# Varying a minibinder against a Sutterella HigA antidote protein

The starting design is a 67-residue helical minibinder that lays its third helix against a HigA family addiction module antidote protein from Sutterella.

Target sequence: MARMFNPPHPGRMVAETLEYLGISAREFARHIGVAPSTVTRIIKEKSPITPEMAVRISAAISGPSPEAWLAMQADYDAWQAEHSIDISHITRISEPKKNHLQVAFPV

Starting design: PSEEEVAALAEAAYMPLASYEELKEQLATLEDILANEPGLTDDDKQRLMFGIIYLKLRIENKEEQMQ

Predicted complex (target, then binder):
């Protein structure tokens, strides 16, 4: 199954969206009822988009759904973790012999 | 296209599965709609534009890996 390759941080999408709309981060924060630092941390890729923020942003902007914002965040996080965590010494856990179609345990 | 159809096409831009070729095709589709369809609402245009922005970001990242 193909996975999103090197997905952009959703904060970059927020920044591009605000630039397109001609709205500052401070003005946007006021509009959606959060502190300006909440918005700027996301834009600077220092904080993830939370479910609350996904809902607030989606309410203000006709674009990504809340689910889409959260998917962008999850895709980014999974890619970063997969490409930064050393797993070279972690071996696959084998299932007891049964039906080879059974799924291995997630950790 | 209906408002629901535009929203569905734009929302597809945020799905994690897509080959480089599929991304280029999705981008071309959204750009064509934005440029050529009459009667788009402001919300339709906004949805299309943000989908286009995100597809371009995804394509840029794929092209960097392909170098």
């Amino acid at each position: 199954m193909a996975r999103m390759f090197n997905p952009p941080h959703p904060g970059r999408m927020v920044a591009e969206t605000l630039e397109y709309l001609g709205i500052s981060a401070r003005e946007f924060a006021r509009h959606i009822g959060v502190a300006p630092s909440t918005v700027t941390r996301i834009i600077k890729e220092k904080s993830p988009i939370t479910p609350e923020m996904a809902v607030r942003i989606s309410a203000a902007i006709s674009g990504p759904s809340p689910e889409a914002w959260l998917a962008m965040q999850a895709d980014y996080d999974a890619w970063q973790a997969e490409h930064s965590i050393d797993i070279s010494h972690i071996t696959r856990i084998s299932e007891p012999k049964k039906n080879h179609l059974q799924v291995a345990f997630p950790v | 296209p209906s408002e629901e159809e535009v929203a569905a096409l734009a929302e597809a831009a945020y799905m994690p599965l897509a080959s480089y070729e599929e991304l280029k095709e999705q981008l071309a589709t959204l750009e064509d709609i934005l440029a050529n369809e009459p009667g788009l609402t402001d919300d339709d245009k906004q949805r299309l534009m943000f989908g286009i922005i995100y597809l371009k970001l995804r394509i840029e990242n794929k092209e960097e890996q392909m170098q």

Helix 3 runs from the target's loop around Ser62, across a helix bearing target Met13, Glu16 and Thr17, to target Phe5 near the N-terminus. Helix 1 and the following loop add further contacts. All structures and effects described here are computational predictions about the interface, not measurements.

Each round makes one replacement in the baseline, the best design so far. Residues belong to the binder unless marked as the target's.

## Round 1: p.Glu60Phe

In helix 3, p.Glu60Phe is predicted to be neutral, leaving the baseline unchanged. Glutamate forms a salt bridge with target Arg12, whereas phenylalanine finds no lasting partner. The bridge therefore seems dispensable.

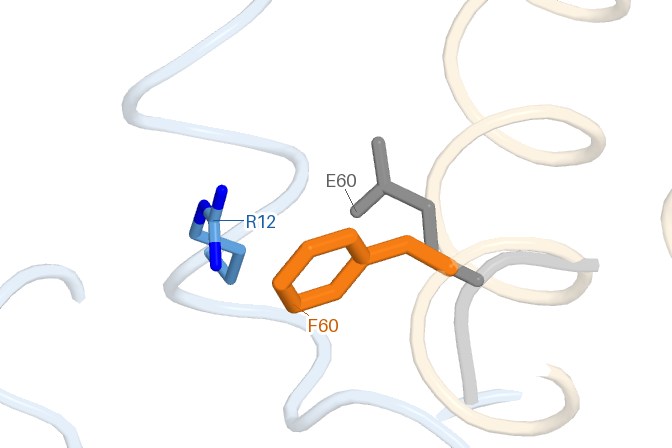
Close-up of p.Glu60Phe, with the old side chain gray, the new one orange and target Arg12 blue. These views use one predicted model apiece and draw its polar contacts as dashes; the discussion ignores those that don't recur across predictions.

## Round 2: p.Ile53Glu

The replacement p.Ile53Glu makes little predicted difference and is not kept. Both side chains rest against target Met13 and Glu16. Glutamate brings a like charge near the latter, and the Glu60 salt bridge disappears, so the contacts do not explain this tolerance.

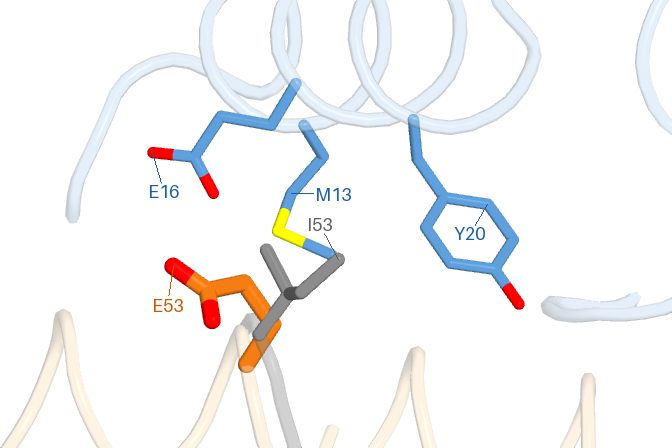
The p.Ile53Glu replacement beside target Met13, Glu16 and Tyr20.

## Round 3: p.Arg47His

A neutral effect is predicted for p.Arg47His, so arginine stays. A hydrogen bond between the backbones of Arg47 and target Ser62 gives way to histidine packing against target Ser62 and Gly63, apparently an even trade.

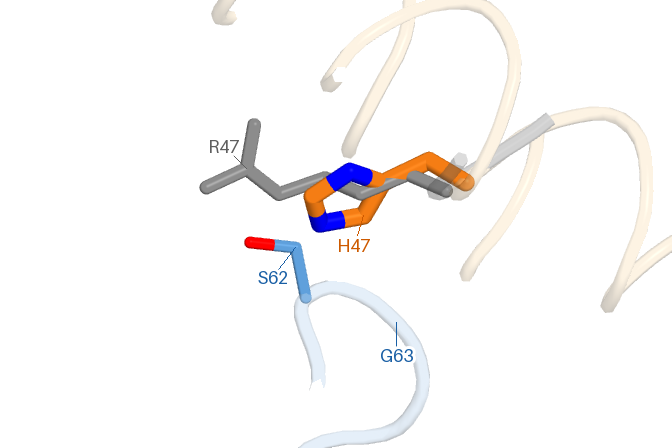
Target Ser62 and Gly63 with p.Arg47His.

## Round 4: p.Phe50Leu

With p.Phe50Leu, the design is predicted to bind far more tightly and becomes the baseline. From helix 3, phenylalanine touches both the target's Met13 helix and its loop from Ile61 to Pro64. Leucine contacts just target Met13 and Thr17. The ring may crowd a site that a smaller hydrophobic side chain fits comfortably: broader contact need not mean better packing.

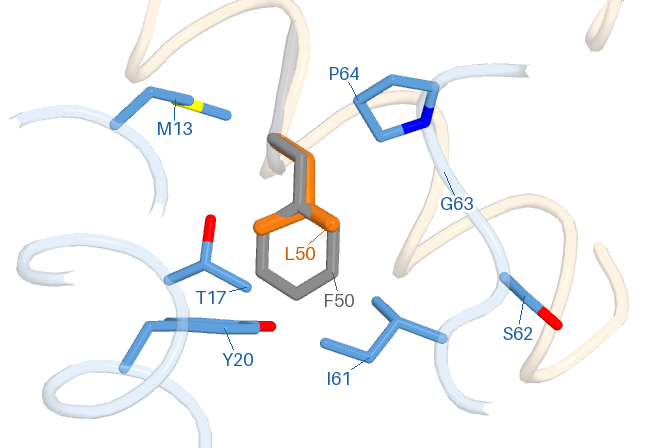
The p.Phe50Leu replacement among target Met13, Thr17, Tyr20 and Ile61 to Pro64.

## Round 5: p.Lys62Ala

Late in helix 3, p.Lys62Ala brings a predicted gain and is carried forward. Alanine keeps lysine's contact with target Phe5, and binder Tyr20 and Met66 now join it. Removing a long, charged side chain plausibly lets these neighbours close around the ring.

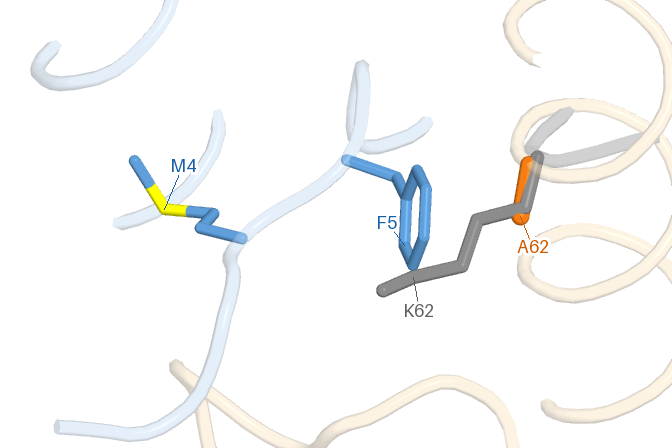
Target Met4 and Phe5 with p.Lys62Ala.

## Round 6: p.Ala18Pro

The predicted effect of p.Ala18Pro is strongly negative, and alanine stays. In the loop after helix 1, alanine only grazes target Arg3, and proline makes no stable contact. That difference hardly explains the loss; proline's restricted backbone may distort the loop.

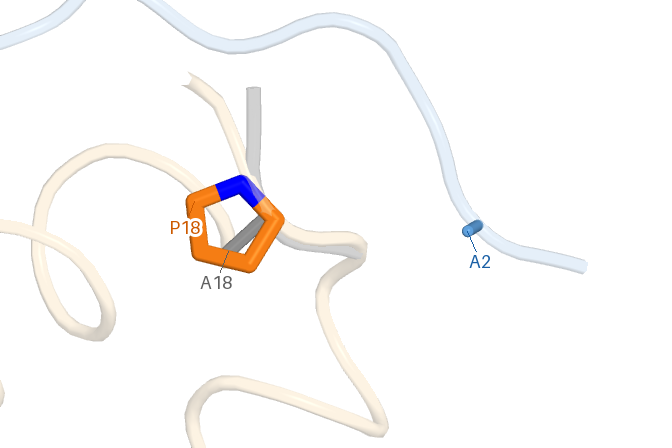
Close-up of p.Ala18Pro with target Ala2.

## Round 7: p.Leu57Val

The p.Leu57Val variant is expected to be a weaker binder and is set aside. Leucine reaches from helix 3 to target Pro8, Arg12, Met13 and Glu16. Valine retains only target Pro8 and Arg12, while Ile53 also loses target Met13. Valine is probably too short, and it generally suits helices less well.

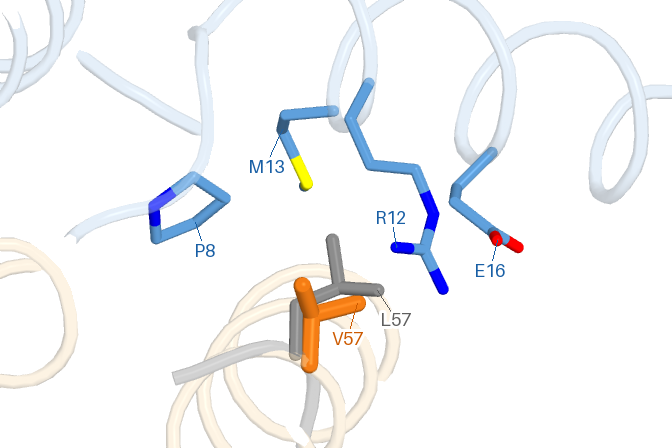
The p.Leu57Val replacement beside target Pro8, Arg12, Met13 and Glu16.

## Round 8: p.Leu50Ala

A large predicted loss follows p.Leu50Ala, so leucine remains. Packing against target Met13 and Thr17 dwindles to glancing contacts, probably leaving the site underfilled. In helix 1, Glu11 also loses its hydrogen bonds to target Ser65.

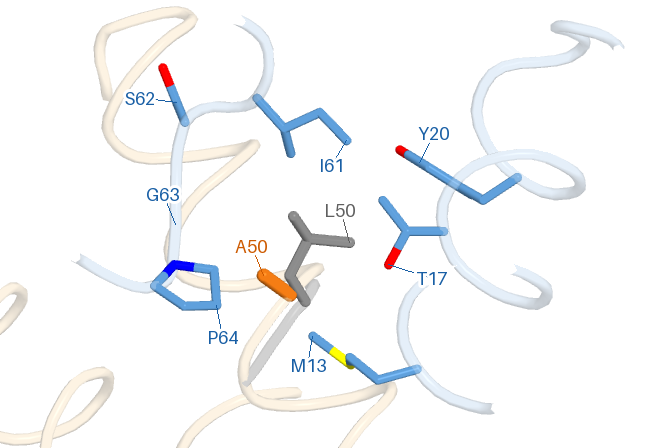
Target Met13, Thr17, Tyr20 and Ile61 to Pro64 around p.Leu50Ala.

## Round 9: p.Leu50Tyr

The replacement p.Leu50Tyr is predicted to be strongly deleterious and is dropped. Tyrosine keeps leucine's partners and extends to target Tyr20 and Ile61 to Pro64, but Glu11 and Gln46 lose hydrogen bonds to the target's backbone. Like phenylalanine, it appears too bulky.

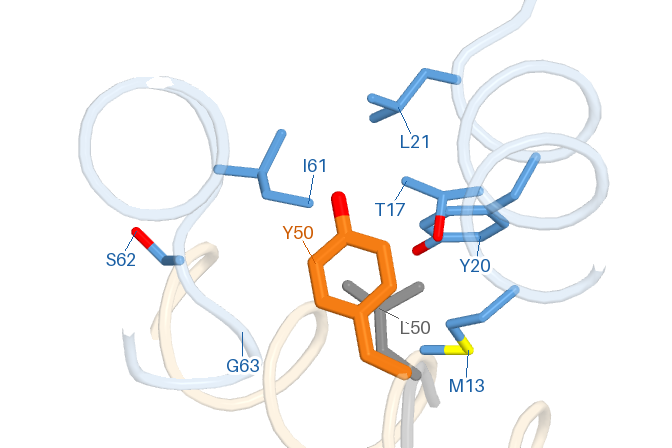
The p.Leu50Tyr replacement among target Met13, Thr17, Tyr20 and Ile61 to Gly63.

## Round 10: p.Met49Ser

Predicted binding is essentially unchanged by p.Met49Ser, and the baseline stands. Either helix 3 side chain touches target Tyr20, which Gln46 also reaches in the variant. Methionine's hydrophobic length seems unnecessary here.

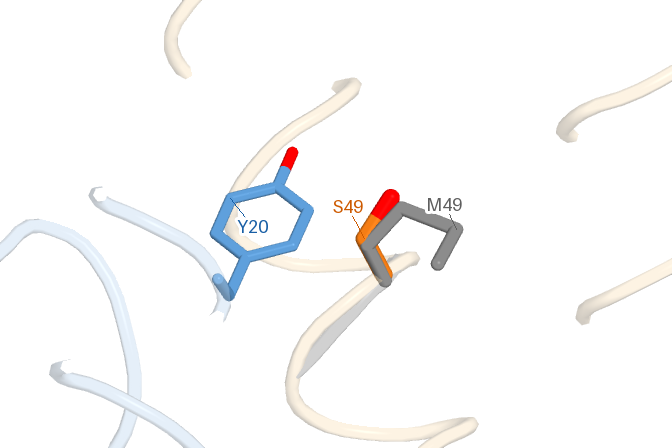
Target Tyr20 with p.Met49Ser.

## Round 11: p.Leu50Gln

With p.Leu50Gln, the design is predicted to bind more weakly, so leucine is retained. Glutamine preserves leucine's contacts, reaches target Ile61, Gly63 and Pro64, and hydrogen-bonds to target Thr17, while Glu11 loses its bonds to target Ser65. The new bond may not repay the cost of burying a polar amide.

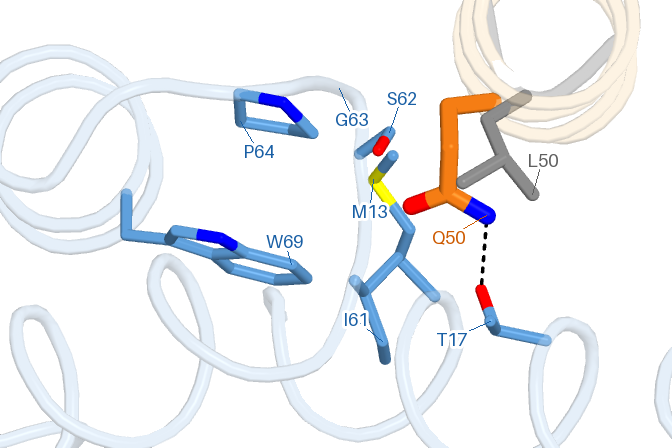
Close-up of p.Leu50Gln with target Met13, Thr17, Ile61 to Pro64 and Trp69.

## Round 12: p.Leu50Pro

For p.Leu50Pro, the predicted effect is sharply negative, and the baseline holds. Proline gives up target Met13 and Thr17 for target Pro64, while Asp43 and Gln46 lose hydrogen bonds to target Ser62. Lacking a backbone amide hydrogen, proline probably disturbs helix 3 as well.

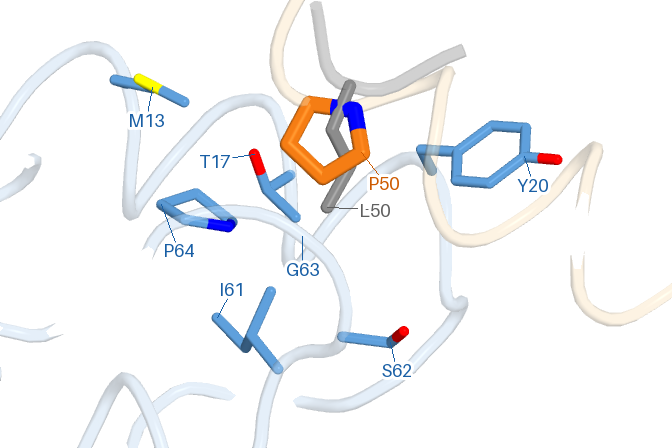
Target Met13, Thr17, Tyr20 and Ile61 to Pro64 around p.Leu50Pro.

## Round 13: p.Leu57Gln

The replacement p.Leu57Gln is predicted to be neutral and is not adopted. Glutamine loses target Met13 but still spans target Pro8, Arg12 and Glu16, hydrogen-bonding to the last. Set beside valine, this suggests that reach matters more here than strict hydrophobicity.

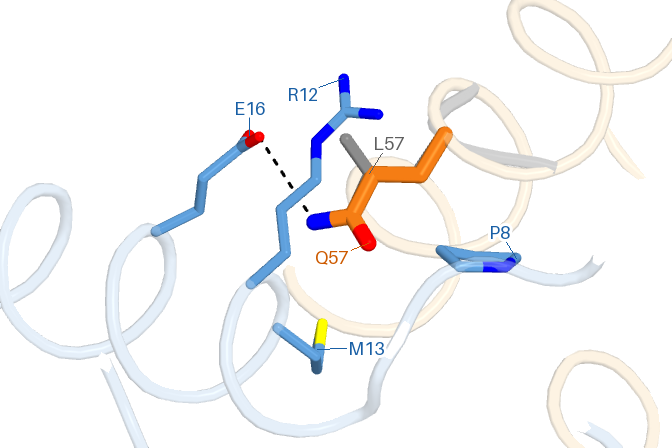
The p.Leu57Gln replacement beside target Pro8, Arg12, Met13 and Glu16.

## Round 14: p.Tyr20Thr

The helix 2 variant p.Tyr20Thr is expected to be a much weaker binder and is discarded. The binder's tyrosine lies against target Phe5, whereas threonine has no persistent contact, and Met66 loses that ring too. The large aromatic side chain seems to hold this hydrophobic cluster together.

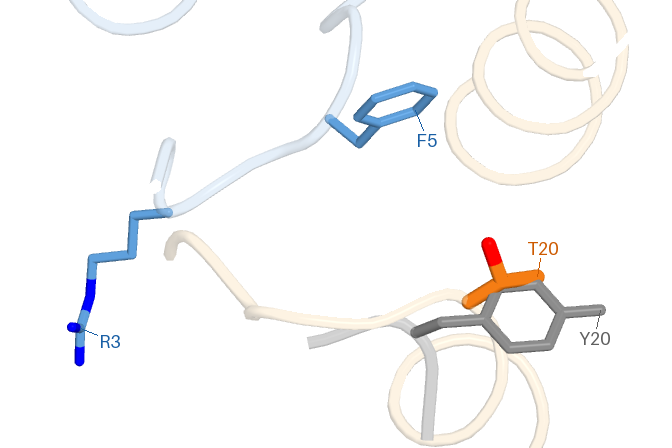
Target Arg3 and Phe5 with the binder's p.Tyr20Thr.

## Round 15: p.Leu17Gly

In the loop after helix 1, p.Leu17Gly is predicted to be beneficial and enters the baseline. Leucine rests on target Met4; glycine merely brushes target Met1, but Met15 gains contact with target Ala68. Glycine's flexibility may let the loop settle more favourably.

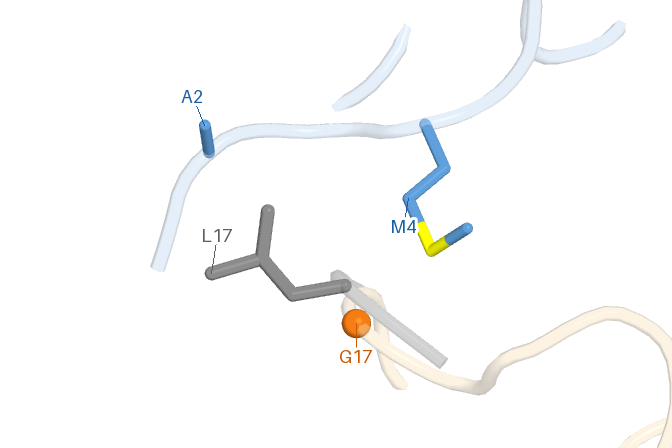
Close-up of p.Leu17Gly with target Ala2 and Met4.

## Round 16: p.Leu50Asn

The predicted loss from p.Leu50Asn is large, and leucine stays. In this baseline, leucine packs against target Met13, Thr17 and Tyr20. Asparagine packs only against the first, while hydrogen-bonding to target Thr17 and the backbone of target Ser62. These bonds apparently cannot substitute for nonpolar filling.

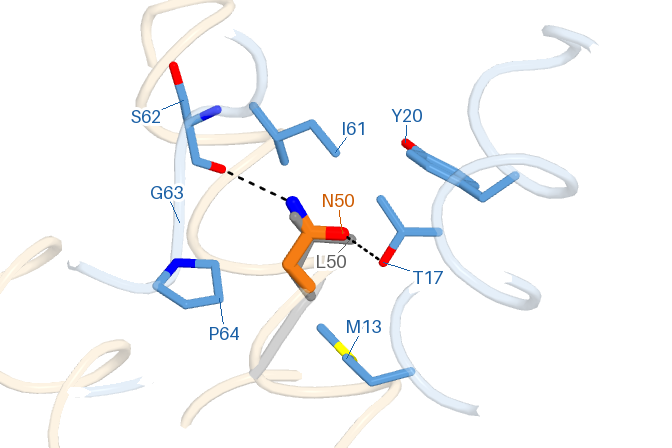
The p.Leu50Asn replacement among target Met13, Thr17, Tyr20 and Ile61 to Pro64.

## Round 17: p.Tyr54Leu

No appreciable change is predicted for p.Tyr54Leu, so helix 3 keeps its tyrosine. Leucine loses target Pro8 but retains target Met13 and Met72, while contacts from Tyr14 to Pro16 rearrange. Covering the methionines may matter more than having an aromatic ring.

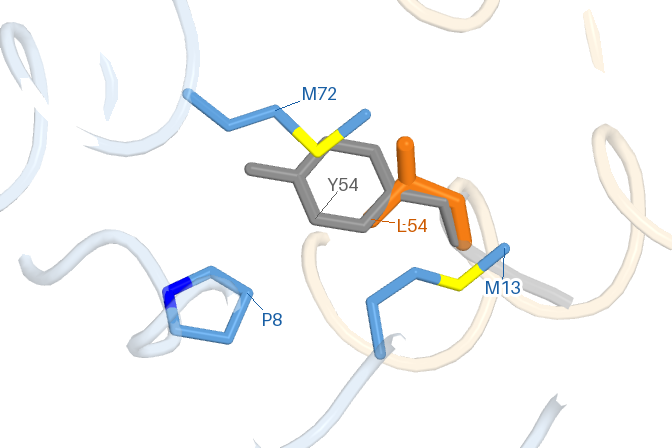
Target Pro8, Met13 and Met72 with p.Tyr54Leu.

## Round 18: p.Leu57Val

Repeated in the baseline containing Gly17, p.Leu57Val again has a negative predicted effect and is not kept. Valine misses target Met13 and Glu16, which leucine reaches, and Ile53 again loses target Met13. The repetition supports a need for length here.

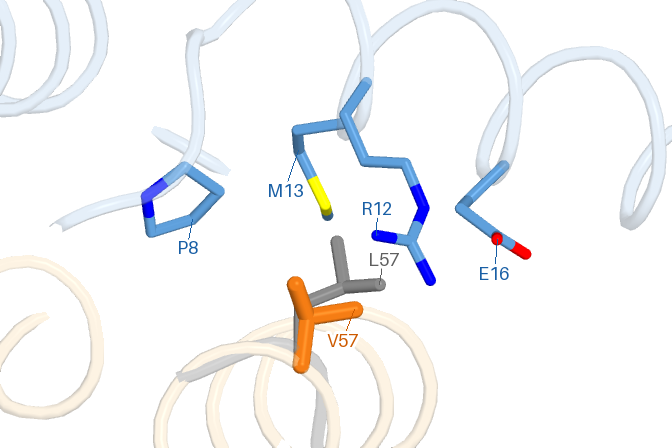
Close-up of p.Leu57Val with target Pro8, Arg12, Met13 and Glu16.

## Round 19: p.Ala18Glu

The loop replacement p.Ala18Glu is predicted to be neutral, leaving the baseline intact. Alanine now has no stable target contact, and glutamate only skims target Arg3, Met4 and Phe5. Arg58 gains a salt bridge with target Asp75 as Pro16 loses contact with it, changes that may offset each other.

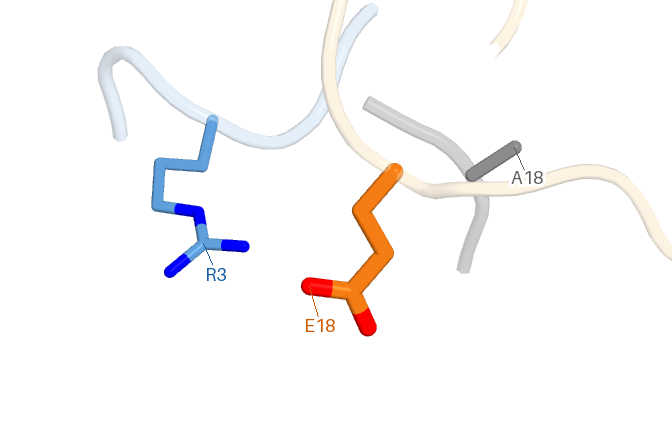
Target Arg3 with p.Ala18Glu.

## What this target wants from a binder

The best design combines p.Phe50Leu, p.Lys62Ala and p.Leu17Gly. It is predicted to bind far more tightly than the start, through a confidently modelled interface.

Final design: PSEEEVAALAEAAYMPGASYEELKEQLATLEDILANEPGLTDDDKQRLMLGIIYLKLRIENAEEQMQ

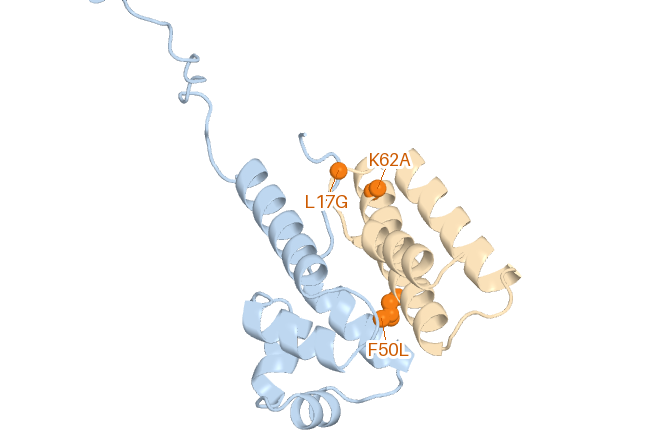
The final complex, with the target pale blue, the binder pale orange and side chains differing from the start as orange spheres.

The predictions favour an interface carried by helix 3, with a medium-sized aliphatic side chain at position 50 against target Met13 and Thr17. Leucine outranks every aromatic, polar or smaller alternative tried. Position 57 favours enough length to reach target Glu16, supplied by leucine or glutamine, while position 54 accepts tyrosine or leucine over target Met13 and Met72.

At one end, the predictions favour binder Tyr20 and a small Ala62 gathered with Met66 around target Phe5. At the other, Glu11, Asp43 and Gln46 hydrogen-bond to target Ser62 or Ser65, although their contributions are not tested individually. In the binder's loop, glycine is preferred to leucine at 17. Positions 47, 49, 53 and 60 each tolerate the one replacement tried.

The choices predicted to weaken binding, and so to avoid, are proline at 18 or 50, aromatic rings, amides or alanine at 50, valine at 57 and threonine at 20.